# Nanobody mutants against a ParE-like toxin

Target sequence: MIPFFHRPPFERYIKKLVEKPLKNLFQEAVMDILTNPYCGQIKVGDLQGFWGYDIQYKGINYEIAYVIIENDDGSPQSVVFYMAGTRENFWNEIKRYLR

Starting nanobody sequence: QLQLVESGGGLVQAGGSLRLSCTASGSFVNAGWFRQGPGKEREFVAVILFGGVFIYYVDSVKGRFTISRDNAKNTLYLQMNSLKSEDTAVYYCAAQAYSYDPYFYWGKGTRVTVSS

The predicted pose of the binder on its target:
């Protein structure tokens, strides 16, 4: 399990999860990312540097947006969790959050 | 800046119990216990994340160790039951004060020795 940090929107989203099966899927996703950060999908273009992890639950597509901080040798040093949400405006909110 | 002070380490016989405490100088959102045994790399033991929403344990301590927190006291605990010689290590508390802070702050560690 590698070191990690998170931005306030991610914590707020996690704390608002009510349904236990969905919480369990998010809990599992967080551990998957912290075990192997490259298990997600790398983003390109305006979102270069971001990774996404998809979670499917009851026909809804959720995503976790995160960044991998790498050591000089390319190995993962830490993960930064930025946001979680459903697909609709999710990545546009990430772009606005990037300052 | 967050300052962390561990306590509760010591010498204990196999099968025994210890409770480790970590008192923080302020509130924290994520925290955990890590350990480093002789000649080994530091490994996570237990973490409590997002204000308590997610709790994880390394497989070797599941069912024996319990992580908890007392927000009123800014304190993190590790209840260690059914201790084994392989639990011998220096135990470190680590915590993150704010979600946007890129740093985890570390205590100086407390030694746990489990004798046969």
């Amino acid at each position: 399990m590698i070191p990690f940090f998170h931005r306030p929107p991610f914590e707020r989203y996690i704390k608002k999860l009510v349904e236990k099966p969905l919480k369990n899927l998010f809990q599992e996703a967080v551990m998957d990312i912290l075990t192997n950060p490259y298990c997600g999908q790398i983003k390109v273009g305006d979102l270069q540097g971001f990774w996404g992890y998809d979670i499917q639950y009851k026909g809804i597509n959720y995503e976790i947006a995160y960044v991998i901080i790498e050591n000089d040798d390319g190995s993962p040093q830490s993960v930064v969790f930025y946001m979680a949400g459903t697909r609709e405006n999710f990545w546009n909110e990430i772009k606005r959050y990037l300052r | 800046q967050l300052q962390l002070v561990e306590s509760g380490g010591g010498l204990v016989q196999a099968g025994g119990s210890l409770r480790l405490s970590c008192t923080a100088s302020g509130s924290f959102v994520n925290a955990g216990w890590f350990r480093q045994g002789p000649g080994k790399e530091r490994e996570f033991v237990a973490v409590i994340l997002f204000g308590g929403v997610f709790i994880y344990y390394v497989d070797s301590v599941k069912g024996r160790f319990t992580i908890s927190r007392d927000n009123a006291k800014n304190t993190l605990y590790l209840q260690m039951n059914s201790l084994k010689s392989e639990d011998t290590a220096v135990y470190y508390c680590a915590a993150q004060a704010y979600s946007y802070d890129p740093y985890f702050y570390w205590g100086k560690g407390t030694r746990v020795t489990v004798s046969s």

The target was a ParE-like toxin domain protein from a type II toxin-antitoxin system of Alicyclobacillaceae. The site combined its strand around Phe4 and His6 with helical surfaces bearing Glu11, Ile14, Gln27 and Val30. All structures and outcomes here are computed predictions, which real binding may not follow.

Numbering is sequential along each chain, with no antibody scheme applied. Each mutant was made from, and compared with, the best design so far, called the parent.

## 1. Leu49Gly

Binder Leu49 rested against target Phe4. Binding was modelled for the Leu49Gly mutant, and the result was a large loss relative to the parent. No reliable bound arrangement emerged. Removing the side chain probably left a hydrophobic gap and may have loosened the backbone.

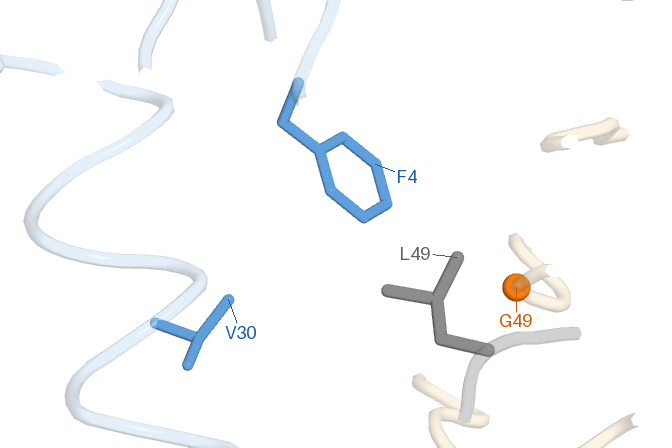
Leu49Gly is shown with the old side chain in gray, the new residue in orange, and target Phe4 and Val30 in blue. These views use one predicted model apiece and draw its polar contacts as dashes; the text goes by what most predictions agree on, which may be fewer bonds.

## 2. Phe50Asn/Phe54Met

Binder Phe50 touched target Phe4, His6, Phe10 and Ile14, while binder Phe54 met target Ile14, Phe26, Gln27 and Val30. Predicted binding strength for Phe50Asn/Phe54Met seemed far lower than for the parent. The mutant could not be placed with confidence. Losing both rings probably uncovered a largely hydrophobic surface, although neither swap was isolated.

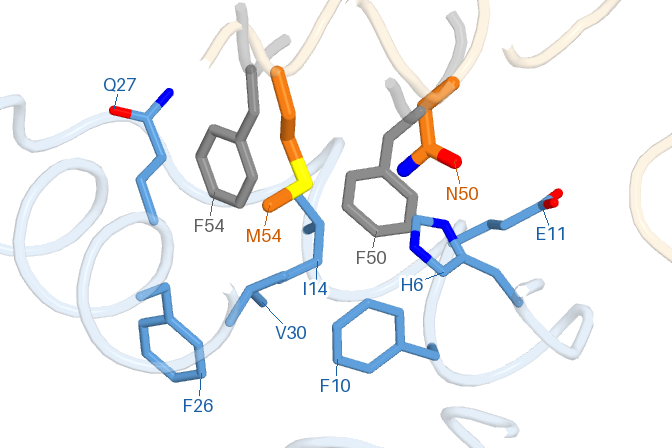
Phe50Asn/Phe54Met is shown with target His6, Phe10, Ile14, Phe26 and their neighbours.

## 3. Asn30Met

Binder Asn30 formed a hydrogen bond to target His6. Modelled engagement of the target by the Asn30Met mutant waned. Methionine leaned on target Phe4 instead, and binder Ser99 gave up its backbone bond with target His6 while gaining a bond to target Glu11. The new contacts apparently did not repay the lost bonds along the strand.

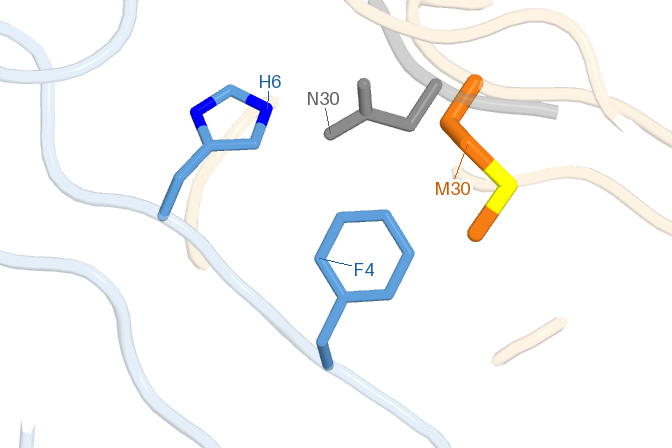
Asn30Met appears beside target Phe4 and His6.

## 4. Leu49Val/Phe104Trp

Binder Leu49 lay against target Phe4, which binder Phe104 only grazed. With Leu49Val/Phe104Trp, predicted binding improved greatly, and this mutant became the parent.

Valine kept the contact with target Phe4, while tryptophan both pressed against that residue and hydrogen-bonded to its backbone. Binder Phe50, Tyr56 and Pro102 also reached target Phe81, Val30 and Phe5, respectively. Tryptophan's larger ring and NH donor offered a plausible explanation, but the credit could not be divided between the swaps.

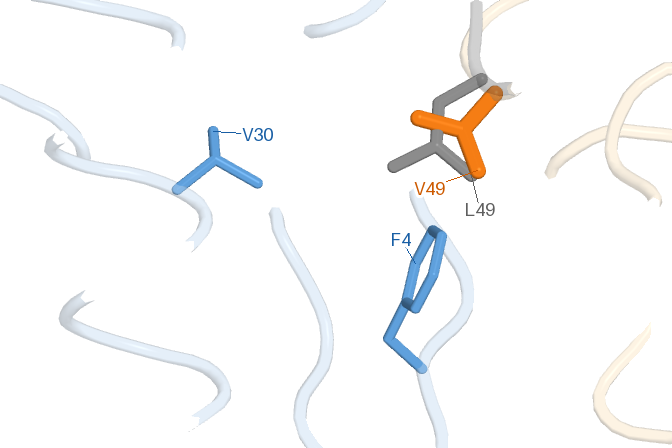
Leu49Val is drawn with target Phe4 and Val30.

## 5. Tyr56Phe

Binder Tyr56 lay across target Gln27, Val30 and Met31 and hydrogen-bonded to the Gln27 backbone. The prediction was that Tyr56Phe might well bind less tightly than the parent. The ring kept its contacts and binder Phe44 reached target Met31, but the bond disappeared with the hydroxyl, suggesting that it helped in this parent.

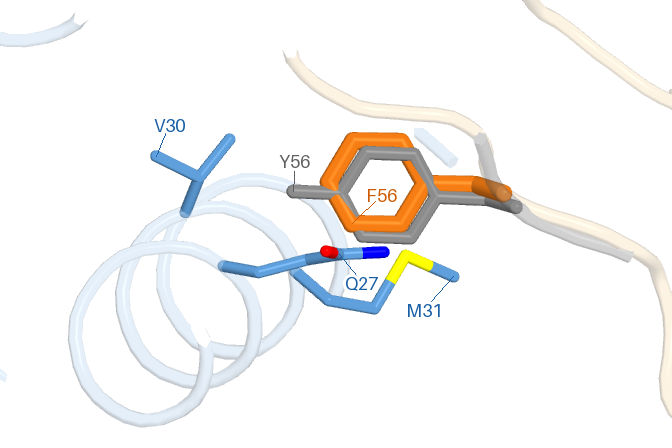
Tyr56Phe is shown with target Gln27, Val30 and Met31.

## 6. Asp101Ser/Trp104Phe

Binder Asp101 only brushed target Phe5, whereas binder Trp104 held target Phe4 through packing and a hydrogen bond. Computed binding for Asp101Ser/Trp104Phe showed a loss relative to the parent. Serine remained peripheral, and phenylalanine lost the bond and most of the contact. This supported a role for the tryptophan, although the serine swap may also have contributed.

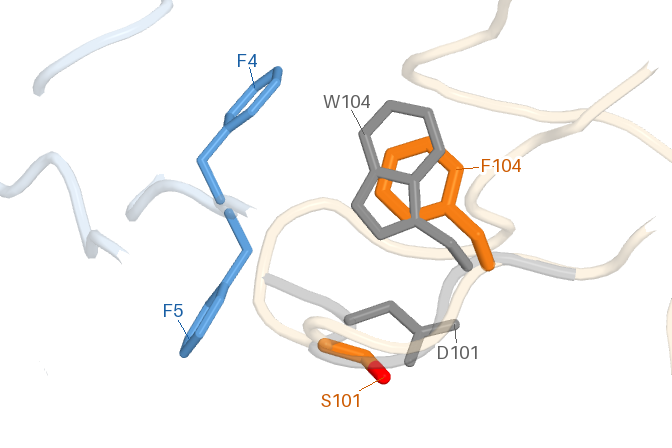
Asp101Ser/Trp104Phe appears with target Phe4 and Phe5.

## 7. Val29Thr

In the parent, binder Val29 made only glancing contact with target Glu11. Predicted binding strength for Val29Thr seemed higher, and the swap was carried forward. Threonine had no consistent target contact in this comparison, so the contacts did not explain the gain. A polar group of similar shape may simply have suited the surroundings of a glutamate.

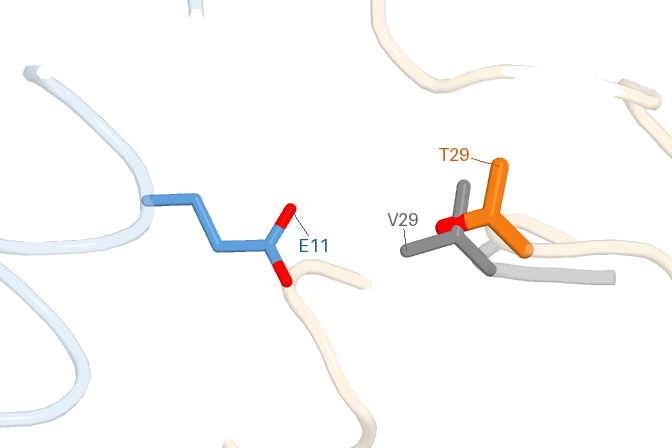
Val29Thr is drawn with target Glu11.

## 8. Tyr56Phe

In the new parent, binder Tyr56 still bonded to the backbone of target Gln27. Modelled engagement of the target by the Tyr56Phe mutant declined. The ring contacts survived and binder Phe44 again met target Met31, but the hydroxyl's bond was lost, as was the backbone bond between binder Tyr100 and target His6. A small shift across the interface may have added to the cost.

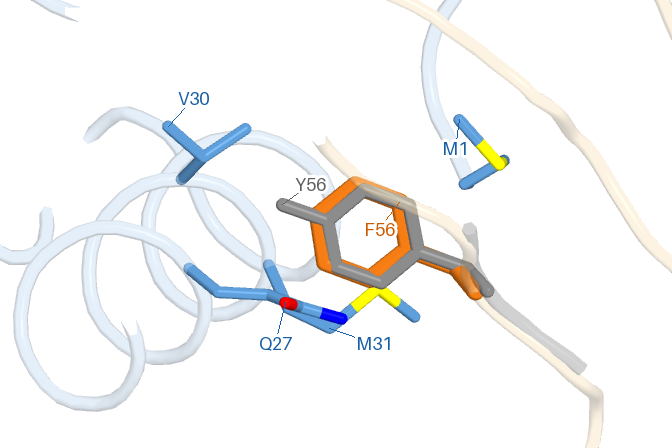
Tyr56Phe appears with target Met1, Gln27, Val30 and Met31.

## 9. Tyr100Gly

Binder Tyr100 touched target Pro8 and shared a backbone hydrogen bond with target His6. With Tyr100Gly, predicted binding improved, making this mutant the parent.

Glycine gave up the packing but kept the bond. Neighbouring binder Ser99 exchanged its backbone pairing with target His6 for new hydrogen bonds to target His6 and Glu11. Glycine's flexibility may have let the loop settle into a better polar arrangement.

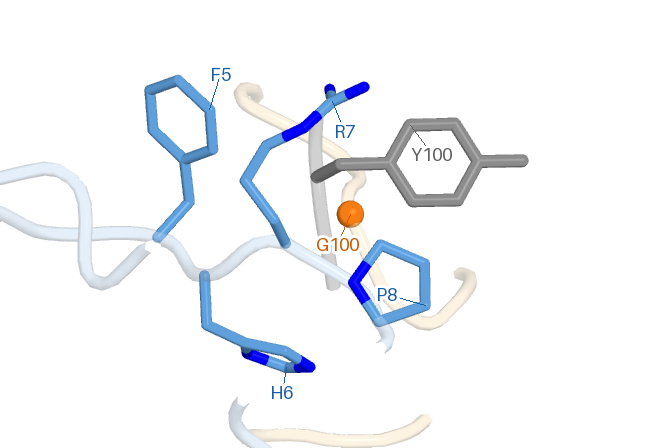
Tyr100Gly is shown with target Phe5, His6, Arg7 and Pro8.

## 10. Phe50Lys/Tyr56Ile

Binder Phe50 sat among target Phe4, His6, Phe10, Ile14, Val30 and Phe81, while binder Tyr56 covered target Gln27, Val30 and Met31. As modelled, Phe50Lys/Tyr56Ile appeared likely to bind far less tightly than the parent. No dependable complex was obtained. Burying a charge among hydrophobic residues was probably costly, but isoleucine also removed a ring and a hydroxyl, so the cause remained unresolved.

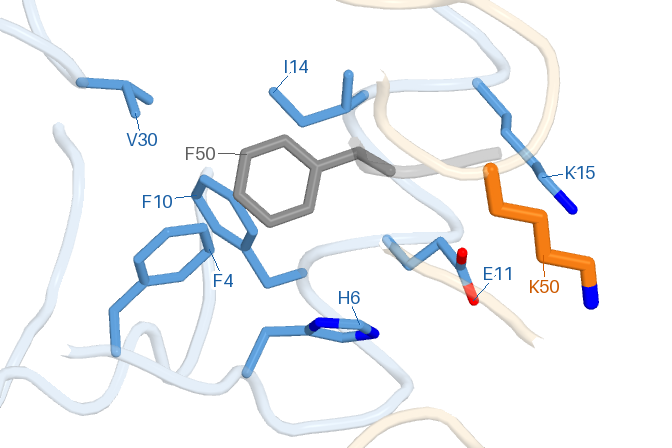
Phe50Lys is overlaid on the parent's pose, amid target residues including Phe4, His6, Phe10 and Ile14.

## 11. Gly51Tyr/Gly100Arg

Binder Gly51 and Gly100 used their backbones to hydrogen-bond with target Glu11 and His6, respectively. Binding was modelled for Gly51Tyr/Gly100Arg, and the result was a large loss relative to the parent. Tyrosine lay against target Glu11 and Lys15, while arginine found no lasting partner. Both backbone bonds vanished, along with those from binder Ser99, suggesting that one or both bulky side chains disturbed a close polar fit.

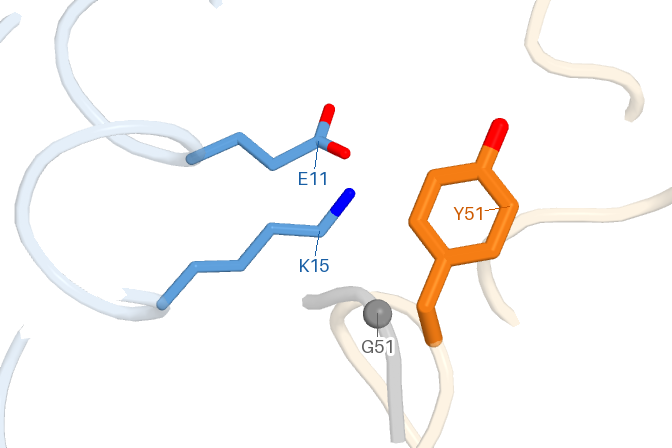
Gly51Tyr is drawn with target Glu11 and Lys15.

## 12. Gly51Arg/Ser99His

Binder Gly51 and Ser99 both bonded to target Glu11, and the serine also reached target His6. Expected binding strength for Gly51Arg/Ser99His seemed lower than for the parent. Arginine formed a salt bridge with target Glu11 but approached the like charge of target Lys15. Histidine made no stable contact, and binder Gly100 lost its bond to target His6. The salt bridge apparently could not offset these changes.

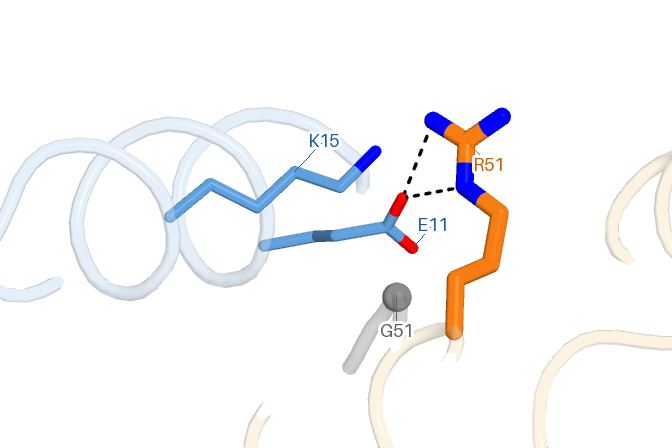
Gly51Arg appears beside target Glu11 and Lys15.

## 13. Tyr56Phe

In the parent carrying Gly100, binder Tyr56 retained its bond to target Gln27. Predicted engagement of the target by Tyr56Phe persisted essentially unchanged, and the parent was kept. The bond was lost again, but the ring contacts held and nothing changed elsewhere. The hydroxyl's value therefore seemed to depend on the rest of the interface.

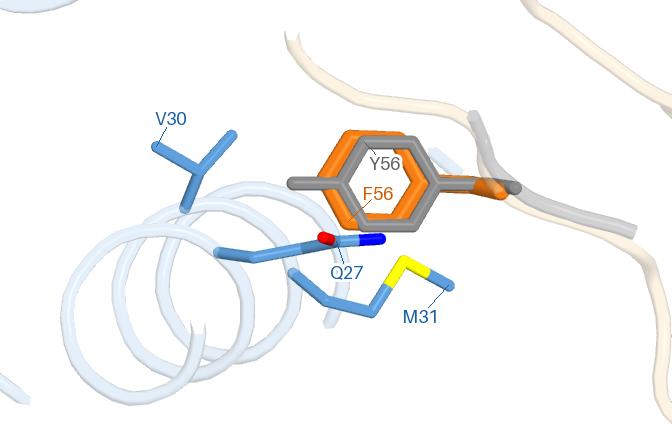
Tyr56Phe is drawn with target Gln27, Val30 and Met31.

## 14. Phe54Leu

Binder Phe54 nestled among target Ile14, Phe26, Gln27 and Val30. With Phe54Leu, predicted binding weakened. Leucine kept target Ile14 and Gln27 and picked up Lys23, but no longer reached Phe26 or Val30. Hydrophobicity alone seemed insufficient, probably because the broad ring filled this surface better.

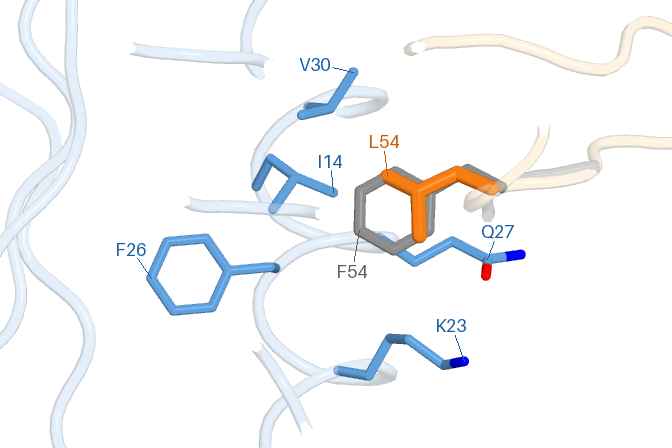
Phe54Leu is shown with target Ile14, Lys23, Phe26, Gln27 and Val30.

## 15. Asn30Ser/Gly100Leu

Binder Asn30 and Gly100 each hydrogen-bonded to target His6. The prediction was that Asn30Ser/Gly100Leu might well bind as tightly as the parent, which was retained. Both bonds disappeared, as did those from binder Ser99. However, leucine met target Pro8, binder Tyr98 bonded to target Glu11, and binder Thr29 and Trp104 reached target His6 and Phe5, respectively. These contacts may have balanced the losses.

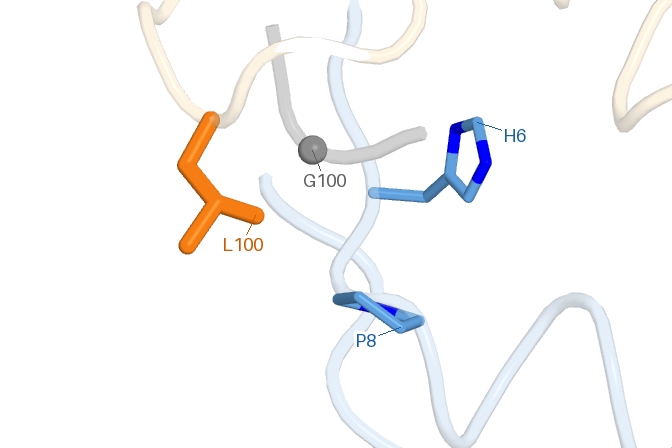
Gly100Leu appears with target His6 and Pro8.

## 16. Pro102Asp

Binder Pro102 rested on target Phe5. Computed binding for Pro102Asp showed approximate parity with the parent, and the swap was not adopted. Aspartate formed a salt bridge with target Arg7, and binder Trp104 reached target Phe5, while binder Gln96 lost its bond to the target Phe4 backbone. The exchanges apparently cancelled out.

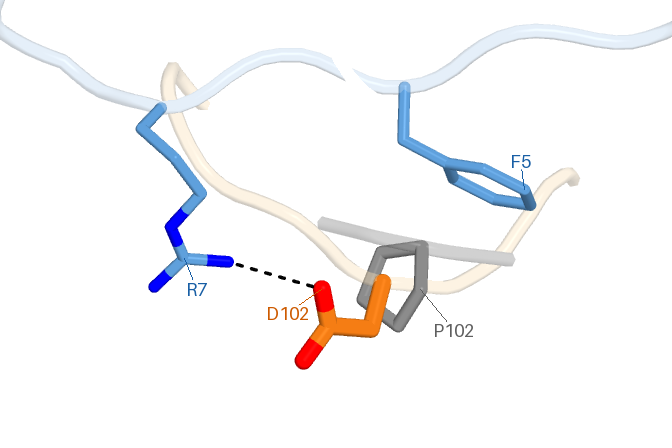
Pro102Asp is drawn with target Phe5 and Arg7.

## The resulting design and the target's preferences

The best design carried Val29Thr/Leu49Val/Tyr100Gly/Phe104Trp and was predicted to bind far better than the starting nanobody. Its confidently modelled interface included a hydrogen bond from binder Thr29 to target Glu11, which had not been a steady feature when that swap was introduced.

Final sequence: QLQLVESGGGLVQAGGSLRLSCTASGSFTNAGWFRQGPGKEREFVAVIVFGGVFIYYVDSVKGRFTISRDNAKNTLYLQMNSLKSEDTAVYYCAAQAYSGDPYWYWGKGTRVTVSS

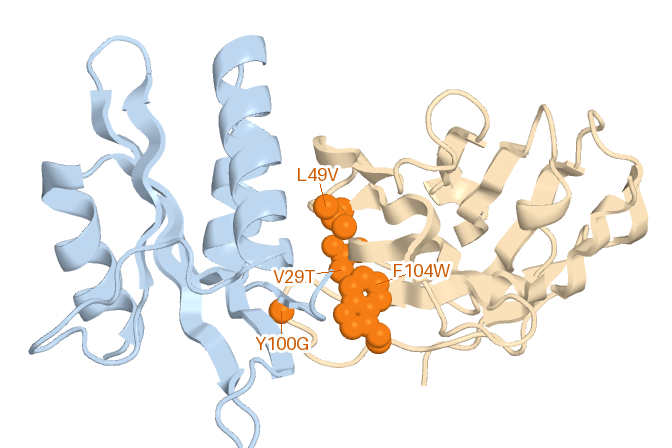
The whole complex is shown with the target in pale blue, the binder in pale orange and the changed side chains as orange spheres.

The predictions favored an aromatic core on the binder: Phe50 between the target's strand and helices, Phe54 against target Phe26 and Val30, and a ring at binder position 56 over target Gln27 and Met31, with tyrosine the safer choice. Target Phe4 was best served by binder Val49 and Trp104 together.

Around this core, they favored compact binder residues able to hydrogen-bond with target His6 and Glu11, namely Thr29, Asn30, Gly51, Ser99 and Gly100. There was some latitude, since Asn30Ser/Gly100Leu and Pro102Asp were tolerated. In the binder, the predictions argued against glycine at 49, methionine at 30 and leucine at 54, and against combinations placing polar residues at 50 or bulky ones at 51. New salt bridges brought no predicted gain when existing hydrogen bonds were lost in exchange.